The target is General stress protein 26, from Actinomycetes.

Target sequence: MAQDKYATEAPLATVAEAFTEMANRMVYATLATVDGNGRPRSRMVHSLWQWNGEQLTGWVGSMVTPMKRAHLARNPYVSCNFWDGAEVYDTCVAECRAELLLDEESKRAGWELFKNTPEPLGYDPGAVHPDWQDGPSSPAWGVLRLEPWFLRVFPGEFARTGNGRILQWREPAS

Starting minibinder sequence: MLTEKERREEQAERLMEAAREALENMDPDADPEDTEQFFFLVYFALRALLRGDPAFYRRLMAELFAIYLRKR

Backbone model:
Amino acid sequence: MAQDKYATEAPLATVAEAFTEMANRMVYATLATVDGNGRPRSRMVHSLWQWNGEQLTGWVGSMVTPMKRAHLARNPYVSCNFWDGAEVYDTCVAECRAELLLDEESKRAGWELFKNTPEPLGYDPGAVHPDWQDGPSSPAWGVLRLEPWFLRVFPGEFARTGNGRILQWREPAS
Amino acid sequence: MLTEKERREEQAERLMEAAREALENMDPDADPEDTEQFFFLVYFALRALLRGDPAFYRRLMAELFAIYLRKR
Repeated sequence: MAQDKYATEAPLATVAEAFTEMANRMVYATLATVDGNGRPRSRMVHSLWQWNGEQLTGWVGSMVTPMKRAHLARNPYVSCNFWDGAEVYDTCVAECRAELLLDEESKRAGWELFKNTPEPLGYDPGAVHPDWQDGPSSPAWGVLRLEPWFLRVFPGEFARTGNGRILQWREPAS
Repeated sequence: MLTEKERREEQAERLMEAAREALENMDPDADPEDTEQFFFLVYFALRALLRGDPAFYRRLMAELFAIYLRKR
């Protein structure tokens, strides 16, 4: 497979560590889903990423909407893009398989994950949306789980100075 | 005249009032995804303001004004 002119292919652990630091610092991402006609539909999301040494997982507390359910049921692939366009110009991307988790255990675990994480990465879901104020069992509360098959980390320092490296990782073909 | 804490509280009240007006002006049939983003931005802007994080507050307010409040 042809490699990007400026990107260095690296092991998952190396790229996941760099991605997690950058994405969790930026917090807000644009997440794109695919509609029934193959067209992208995007929105801003508040994500939280966990690297446990073997697996990278992204988490998003999400409204349960008919559009997200329909898009993900038909096509679980999403793109999650981060850009610090203010001063640093860091960017990173995770191309993922996504699942909107609606079972009580997952909803409670995700609720507690965000509530127990310090702001601005975490938040109190019950204080964010009026439809979530009844707690993790709220029908409108859902948890989106993101599992990357491709990662890229683009430090703004590389764009500005040429120092450092653009890192990428792709899930091996089966 | 006002303490720093009292100034932030007055700004928070103005933010809540502007947010309430923006919500009232939204299409009552608006897509829940559109209102989801609004509530997240208001929540974090309010929290940043009250804890005295002006850089983060200004960043979030730029998004809010660009998308939801610019008709003001």

All structures and binding effects here are computed, and confirming them would take experiments.

## Variant 1: D31P and F40L

The D31P, F40L variant is predicted to be a weaker binder than the starting design. Originally, binder Asp31 forms a salt bridge from a loop to target Arg41, while Phe40, on the binder's second helix, lies against target Tyr123, Val128 and Trp132. Proline removes the charge and leucine the aromatic ring, but the variant cannot be placed reliably on the target, and neither substitution can be singled out.

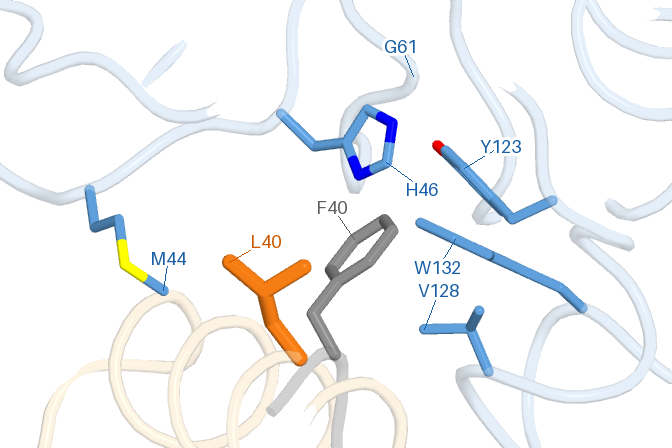
F40L near target Tyr123, Val128 and Trp132, with the old side chain in gray, the new one in orange and target residues in blue. The close-ups each come from a single predicted structure, whose polar contacts are dashed; the text counts only contacts that most of the models share.

## Variant 2: E33K

For E33K, the model expects binding to fall. Glu33, on the binder's second helix, pairs with target Arg43 and rests against target Met67 and Lys68. No dependable pose emerges for the variant, but a positive lysine would plausibly be repelled by this basic patch.

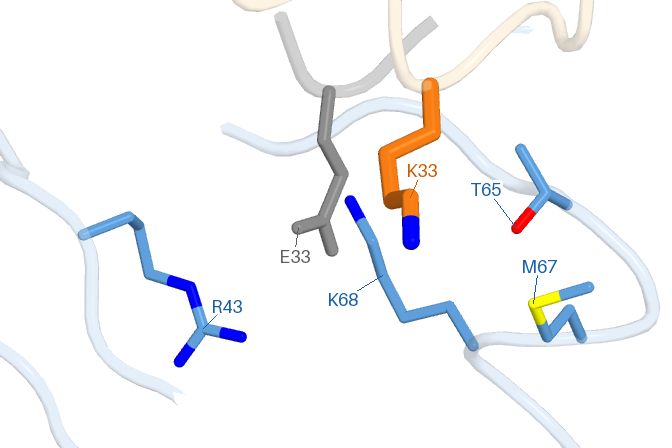
E33K beside target Arg43, Thr65, Met67 and Lys68.

## Variant 3: E33Q and F44V

Together, E33Q and F44V hurt predicted binding. Glutamine keeps the shape of binder Glu33 without its charge, and valine removes the ring that binder Phe44 sets against target His46, Pro120 and Tyr123. Either loss could matter, and the new pose is too uncertain to say more.

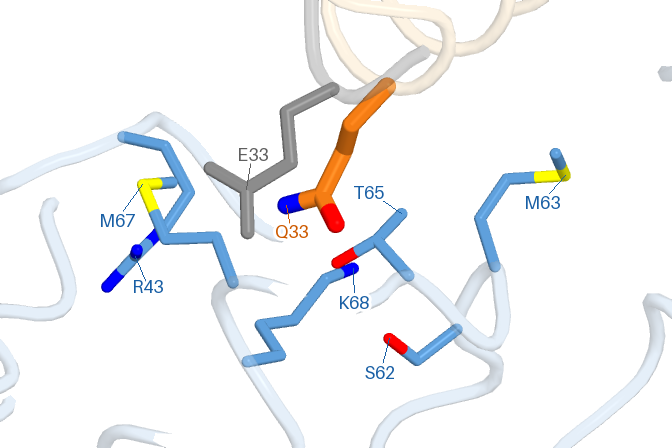
E33Q, with the variant laid onto the earlier design's pose, near target Arg43, Met67 and Lys68.

## Variant 4: E33D and F39H

The prediction places E33D with F39H level with the starting design. The shorter binder Asp33 keeps the salt bridge to target Arg43 and adds one to Lys68, though it loses touch with Met67. Binder His39 meets target Val128, His129 and Pro130 just as phenylalanine does. Retaining an acid and a flat ring appears to preserve what these positions offer.

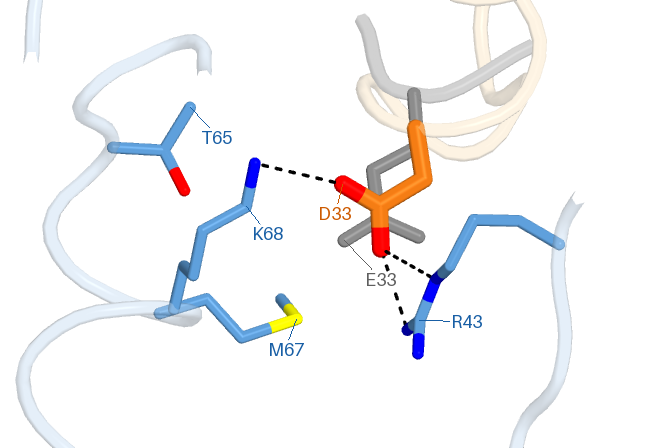
E33D beside target Arg43, Thr65, Met67 and Lys68.

## Variant 5: F39L

The F39L variant is no different from the starting design in predicted binding. Binder Leu39 still reaches target Val128 and His129 but not Pro130, and binder Glu33 loses contact with target Met67. An aromatic ring therefore seems optional at this second-helix position.

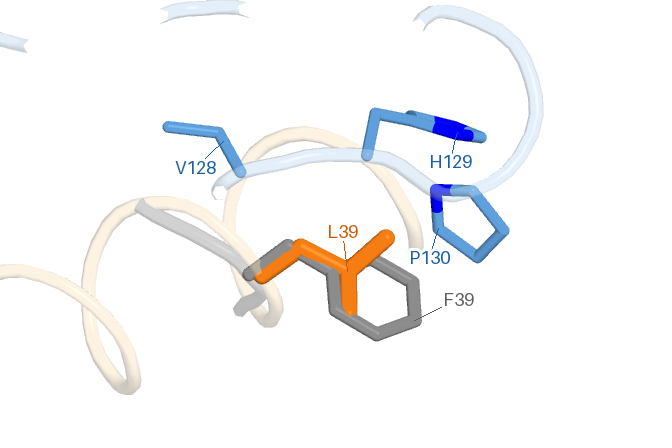
F39L next to target Val128, His129 and Pro130.

## Variant 6: Q37N

For Q37N, the model expects binding to hold. Binder Gln37 rests on target Met44, whereas asparagine, one methylene shorter, only grazes it. This packing apparently contributes little here. The starting design remains the best design so far.

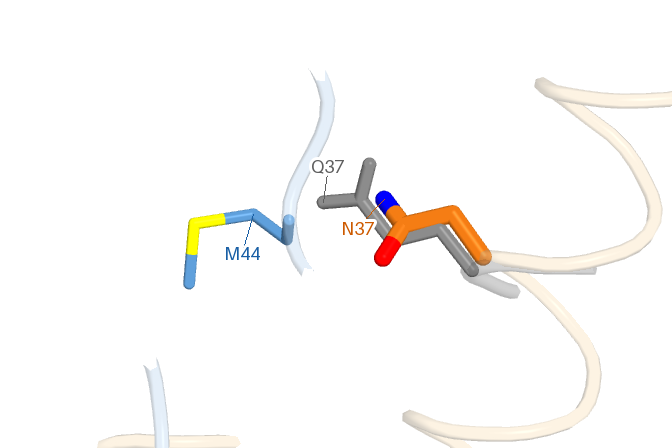
Q37N next to target Met44.

## Variant 7: Y68F

The Y68F substitution helps predicted binding. It removes a hydroxyl on the binder's third helix, where neither tyrosine nor phenylalanine touches the target consistently, so direct contacts do not explain the gain.

Elsewhere, binder Glu33 gains a hydrogen bond to target Thr65, and binder Arg51 and Leu60 reach target Pro120 and Met44, respectively. Binder Glu33, Phe39 and Phe40 lose their respective packing against target Lys68, Val128 and Tyr123. The effect may be an indirect adjustment of the fit. Y68F is carried forward.

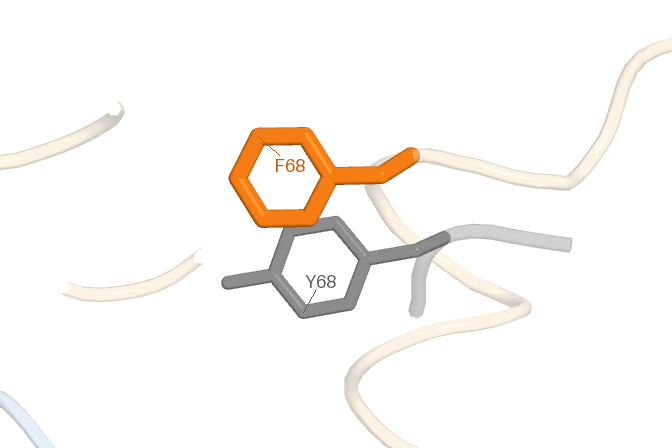
Y68F, with no target residue close enough to be drawn.

## Variant 8: E36N and F56Y

Modelling places E36N with F56Y below the best design so far. Binder Glu36 hydrogen-bonds to the backbone of target Met63 and forms a salt bridge with target Lys68. Asparagine gives up both, although it touches target Met63, His129 and Trp132.

On the third helix, binder Phe56 covers target Met26, Val27, Tyr28 and Pro120, while the more polar tyrosine only brushes Val27 and Tyr28. Lost charge pairing or looser packing could each account for the decline.

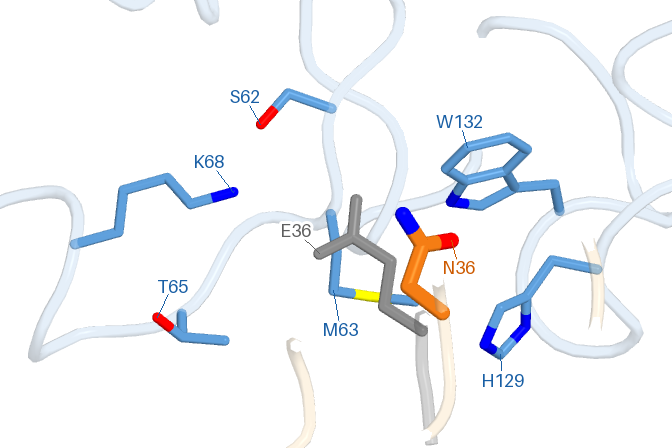
E36N among target Met63, Lys68, His129 and Trp132.

## Variant 9: E33K

Made on the Y68F design, the E33K variant is predicted to be a far weaker binder than the best design so far. Here binder Glu33 forms salt bridges with target Arg43 and Lys68, hydrogen-bonds to Thr65 and lies against Met67. Lysine holds no lasting contact, which supports the inference that this patch prefers a negative charge.

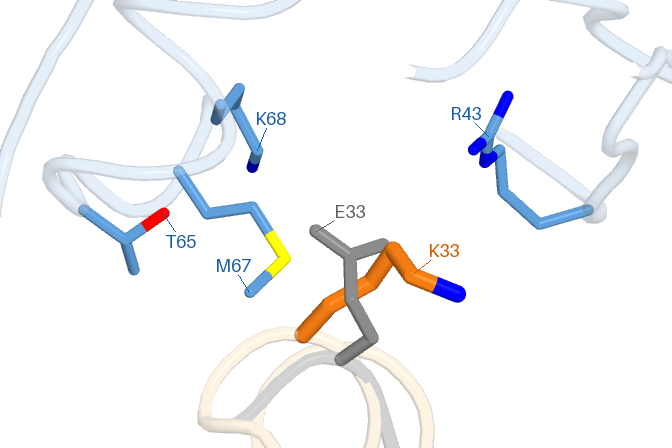
E33K near target Arg43, Thr65, Met67 and Lys68.

## Variant 10: F44L and R51E

For F44L with R51E, the model expects binding to fall sharply. In the best design so far, binder Phe44 sits against target Tyr28, His46 and Tyr123, and the binder's loop residue Arg51 touches target Pro120. Leucine may fit those aromatic neighbours poorly, and glutamate reverses a charge in the loop. Without a trustworthy pose, the cause stays open.

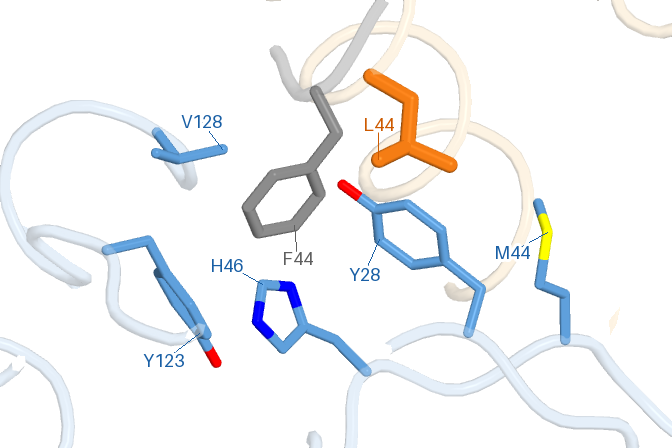
F44L among target Tyr28, His46 and Tyr123.

## Variant 11: R47M and R51P

The R47M and R51P substitutions greatly help predicted binding. On the second helix, binder Met47 replaces arginine's salt bridge to target Glu119 with packing against Glu119 and Pro120. In the loop, binder Pro51 gives up arginine's contact with target Pro120.

The pose also shifts. Binder Tyr57 gains a hydrogen bond to target Glu119, binder Arg58 meets target Ala127, and binder Phe40 regains target Tyr123. Meanwhile, binder Phe56 and Leu60 leave target Tyr28, and Phe56 also leaves target Pro120.

Methionine may suit the nonpolar ring of target Pro120, and the new proline may stiffen the binder's loop, but their effects cannot be separated. Both are carried forward with Y68F.

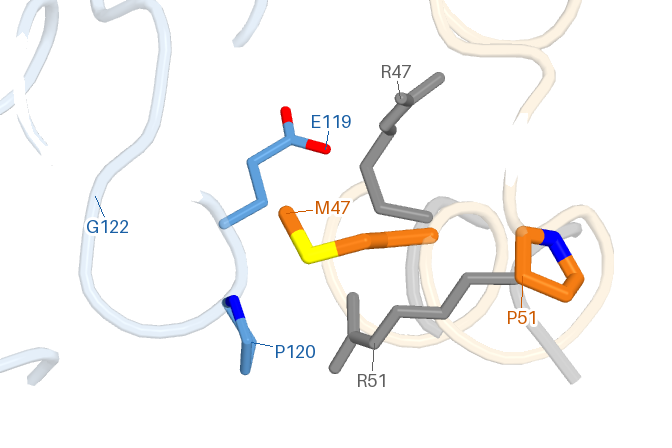
R47M and R51P with target Glu119, Pro120 and Gly122.

## Variant 12: Y43V

The prediction places Y43V below the best design so far. Binder Tyr43, on the second helix, hydrogen-bonds to target Glu119 and lies across Tyr123, Ala127 and Val128. Valine reaches only Val128. Binder Glu33 also loses target Thr65 and Met67, and new packing by binder Phe40 and Tyr57 does not compensate. A small, branched side chain seems unable to span this surface.

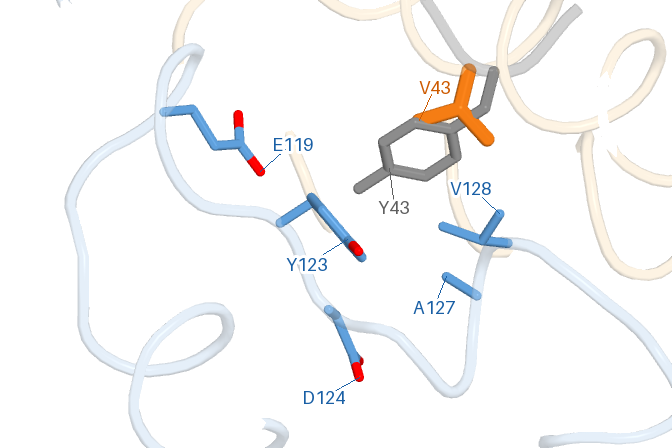
Y43V beside target Glu119, Tyr123, Ala127 and Val128.

## Variant 13: M47V and L69T

The M47V, L69T variant is predicted to bind about as well as the best design so far. Binder Met47 contacts target Glu119 and Pro120, while valine just skims Glu119. On the third helix, binder Leu69 rests on target Pro130, which threonine hardly reaches. Neither contact looks essential, suggesting that the gain in variant 11 does not depend on methionine's packing. These substitutions are not kept.

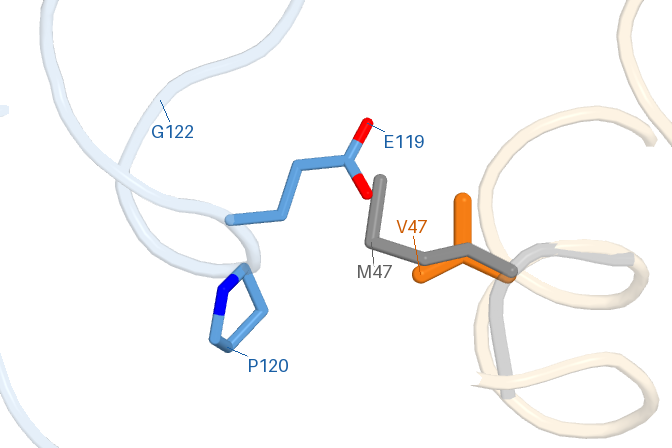
M47V near target Glu119, Pro120 and Gly122.

## Variant 14: E36H and Q37L

For E36H with Q37L, the model expects binding to fall steeply. Binder Glu36 and Gln37 hydrogen-bond to the backbones of target Met63 and Met44, respectively, and Glu36 also pairs with target Lys68. Histidine merely leans on target Met63 and His129, and leucine finds no consistent partner. Losing these polar links is a likely cause, though each substitution's share is unknown.

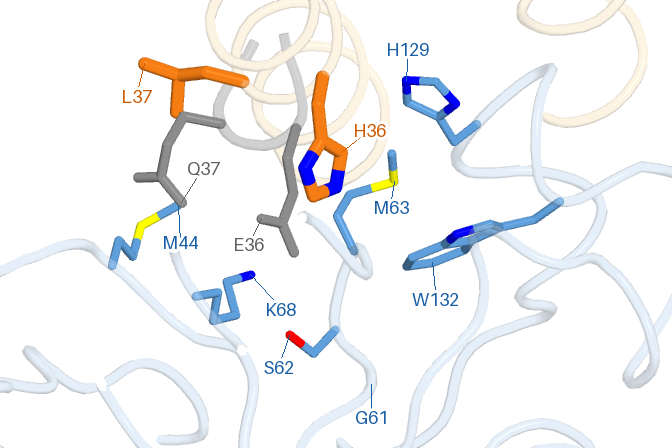
E36H and Q37L among target Met44, Met63, Lys68 and His129.

## Variant 15: Y43F

The Y43F substitution is neutral for predicted binding. Binder Phe43 loses the hydrogen bond to target Glu119 but still covers Tyr123, Ala127 and Val128, while binder Phe40 slips off target Tyr123. Set beside Y43V, this suggests that the ring matters more than its hydroxyl. The best design so far keeps tyrosine.

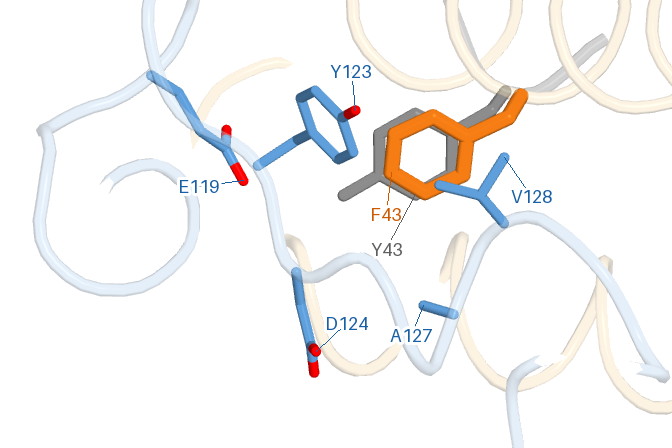
Y43F beside target Glu119, Tyr123, Ala127 and Val128.

## Variant 16: E33W and F39H

Modelling places E33W with F39H far below the best design so far. Binder Trp33 makes none of glutamate's contacts with target Arg43, Thr65, Met67 and Lys68. Binder His39 preserves the packing against target His129 and Pro130. Since histidine is also tolerated in variant 4, the bulky, uncharged tryptophan is the likelier cause, although it is not tested alone.

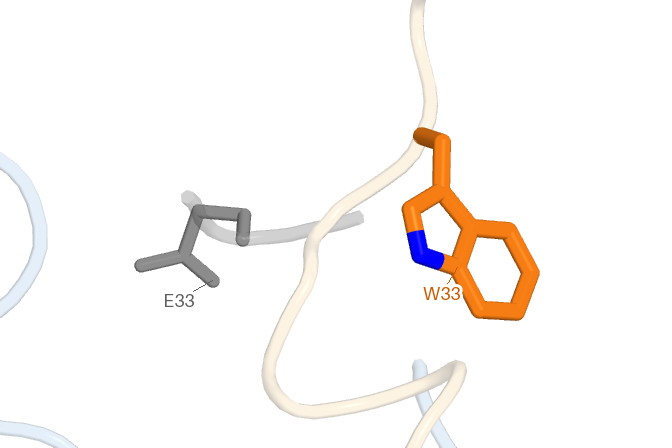
E33W, with the old binder laid onto the new pose and no target residue close enough to be drawn.

## Variant 17: E33F

The E33F variant is predicted to be a weaker binder than the best design so far. Binder Phe33 lies against target Arg43 but cannot supply glutamate's salt bridges or hydrogen bond. Binder Pro32 also loses target Thr65, while binder Thr35 gains a hydrogen bond to target His129. Nonpolar packing seems a poor replacement for an acid here.

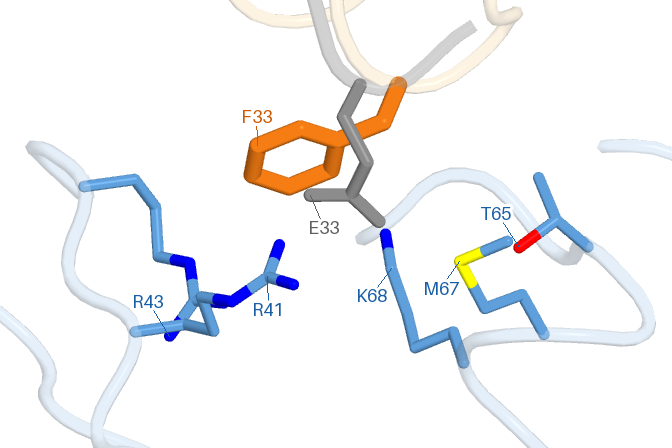
E33F near target Arg41, Arg43, Thr65 and Lys68.

## Variant 18: F40L

For F40L alone, the model expects binding to hold. Binder Leu40 keeps target Val128 but loses phenylalanine's contacts with target Tyr123 and Trp132, so a smaller hydrophobic residue appears sufficient. This points toward D31P as the problem in variant 1, though the surrounding design has since changed. F40L is not kept.

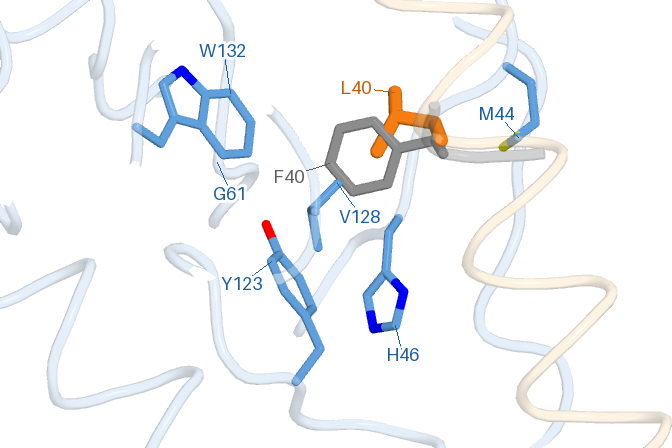
F40L among target Tyr123, Val128 and Trp132.

## What the predictions favor

The best design overall is variant 11, which carries R47M, R51P and Y68F. It has a confidently modelled interface and is predicted to bind far better than the starting design.

Final sequence: MLTEKERREEQAERLMEAAREALENMDPDADPEDTEQFFFLVYFALMALLPGDPAFYRRLMAELFAIFLRKR

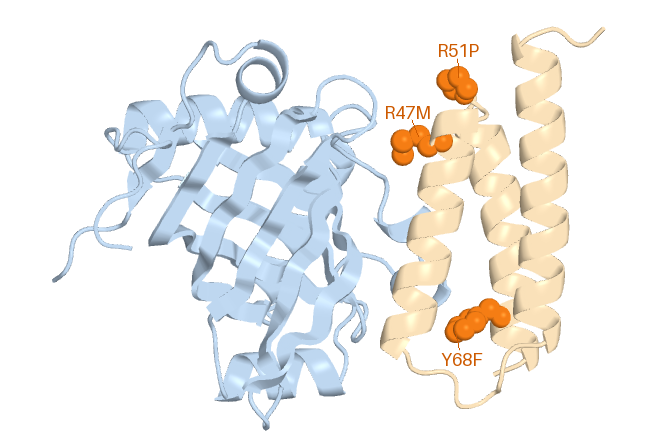
The whole final complex, with the target in pale blue, the binder in pale orange and side chains that differ from the start as orange spheres.

The predictions most clearly favor an acid at binder position 33, facing target Arg43 and Lys68, and an aromatic ring at binder position 43, across target Tyr123, Ala127 and Val128. They also support keeping binder Glu36 and Gln37 for their hydrogen bonds to the target backbone, and binder Phe44 against target Tyr28 and His46. That evidence comes from paired substitutions, and asparagine is tolerated at position 37 in the starting design. Binder positions 39 and 40 are more forgiving, each accepting leucine.

The predictions prefer phenylalanine to tyrosine at binder position 68, and a nonpolar residue at 47 together with proline at 51 to the original arginines. In the resulting pose, binder Tyr57 and Arg58 engage target Glu119, binder Met61, Phe65, Phe68 and Leu69 cover the surface around target Val128 and Pro130, and binder Arg72 pairs with target Asp131. Most of these contacts are untested by substitution.

The predictions argue against a positive or bulky aromatic residue at binder position 33, against shrinking position 43 to valine, and against combinations that remove the ring at 44 or the polar links at 36 and 37.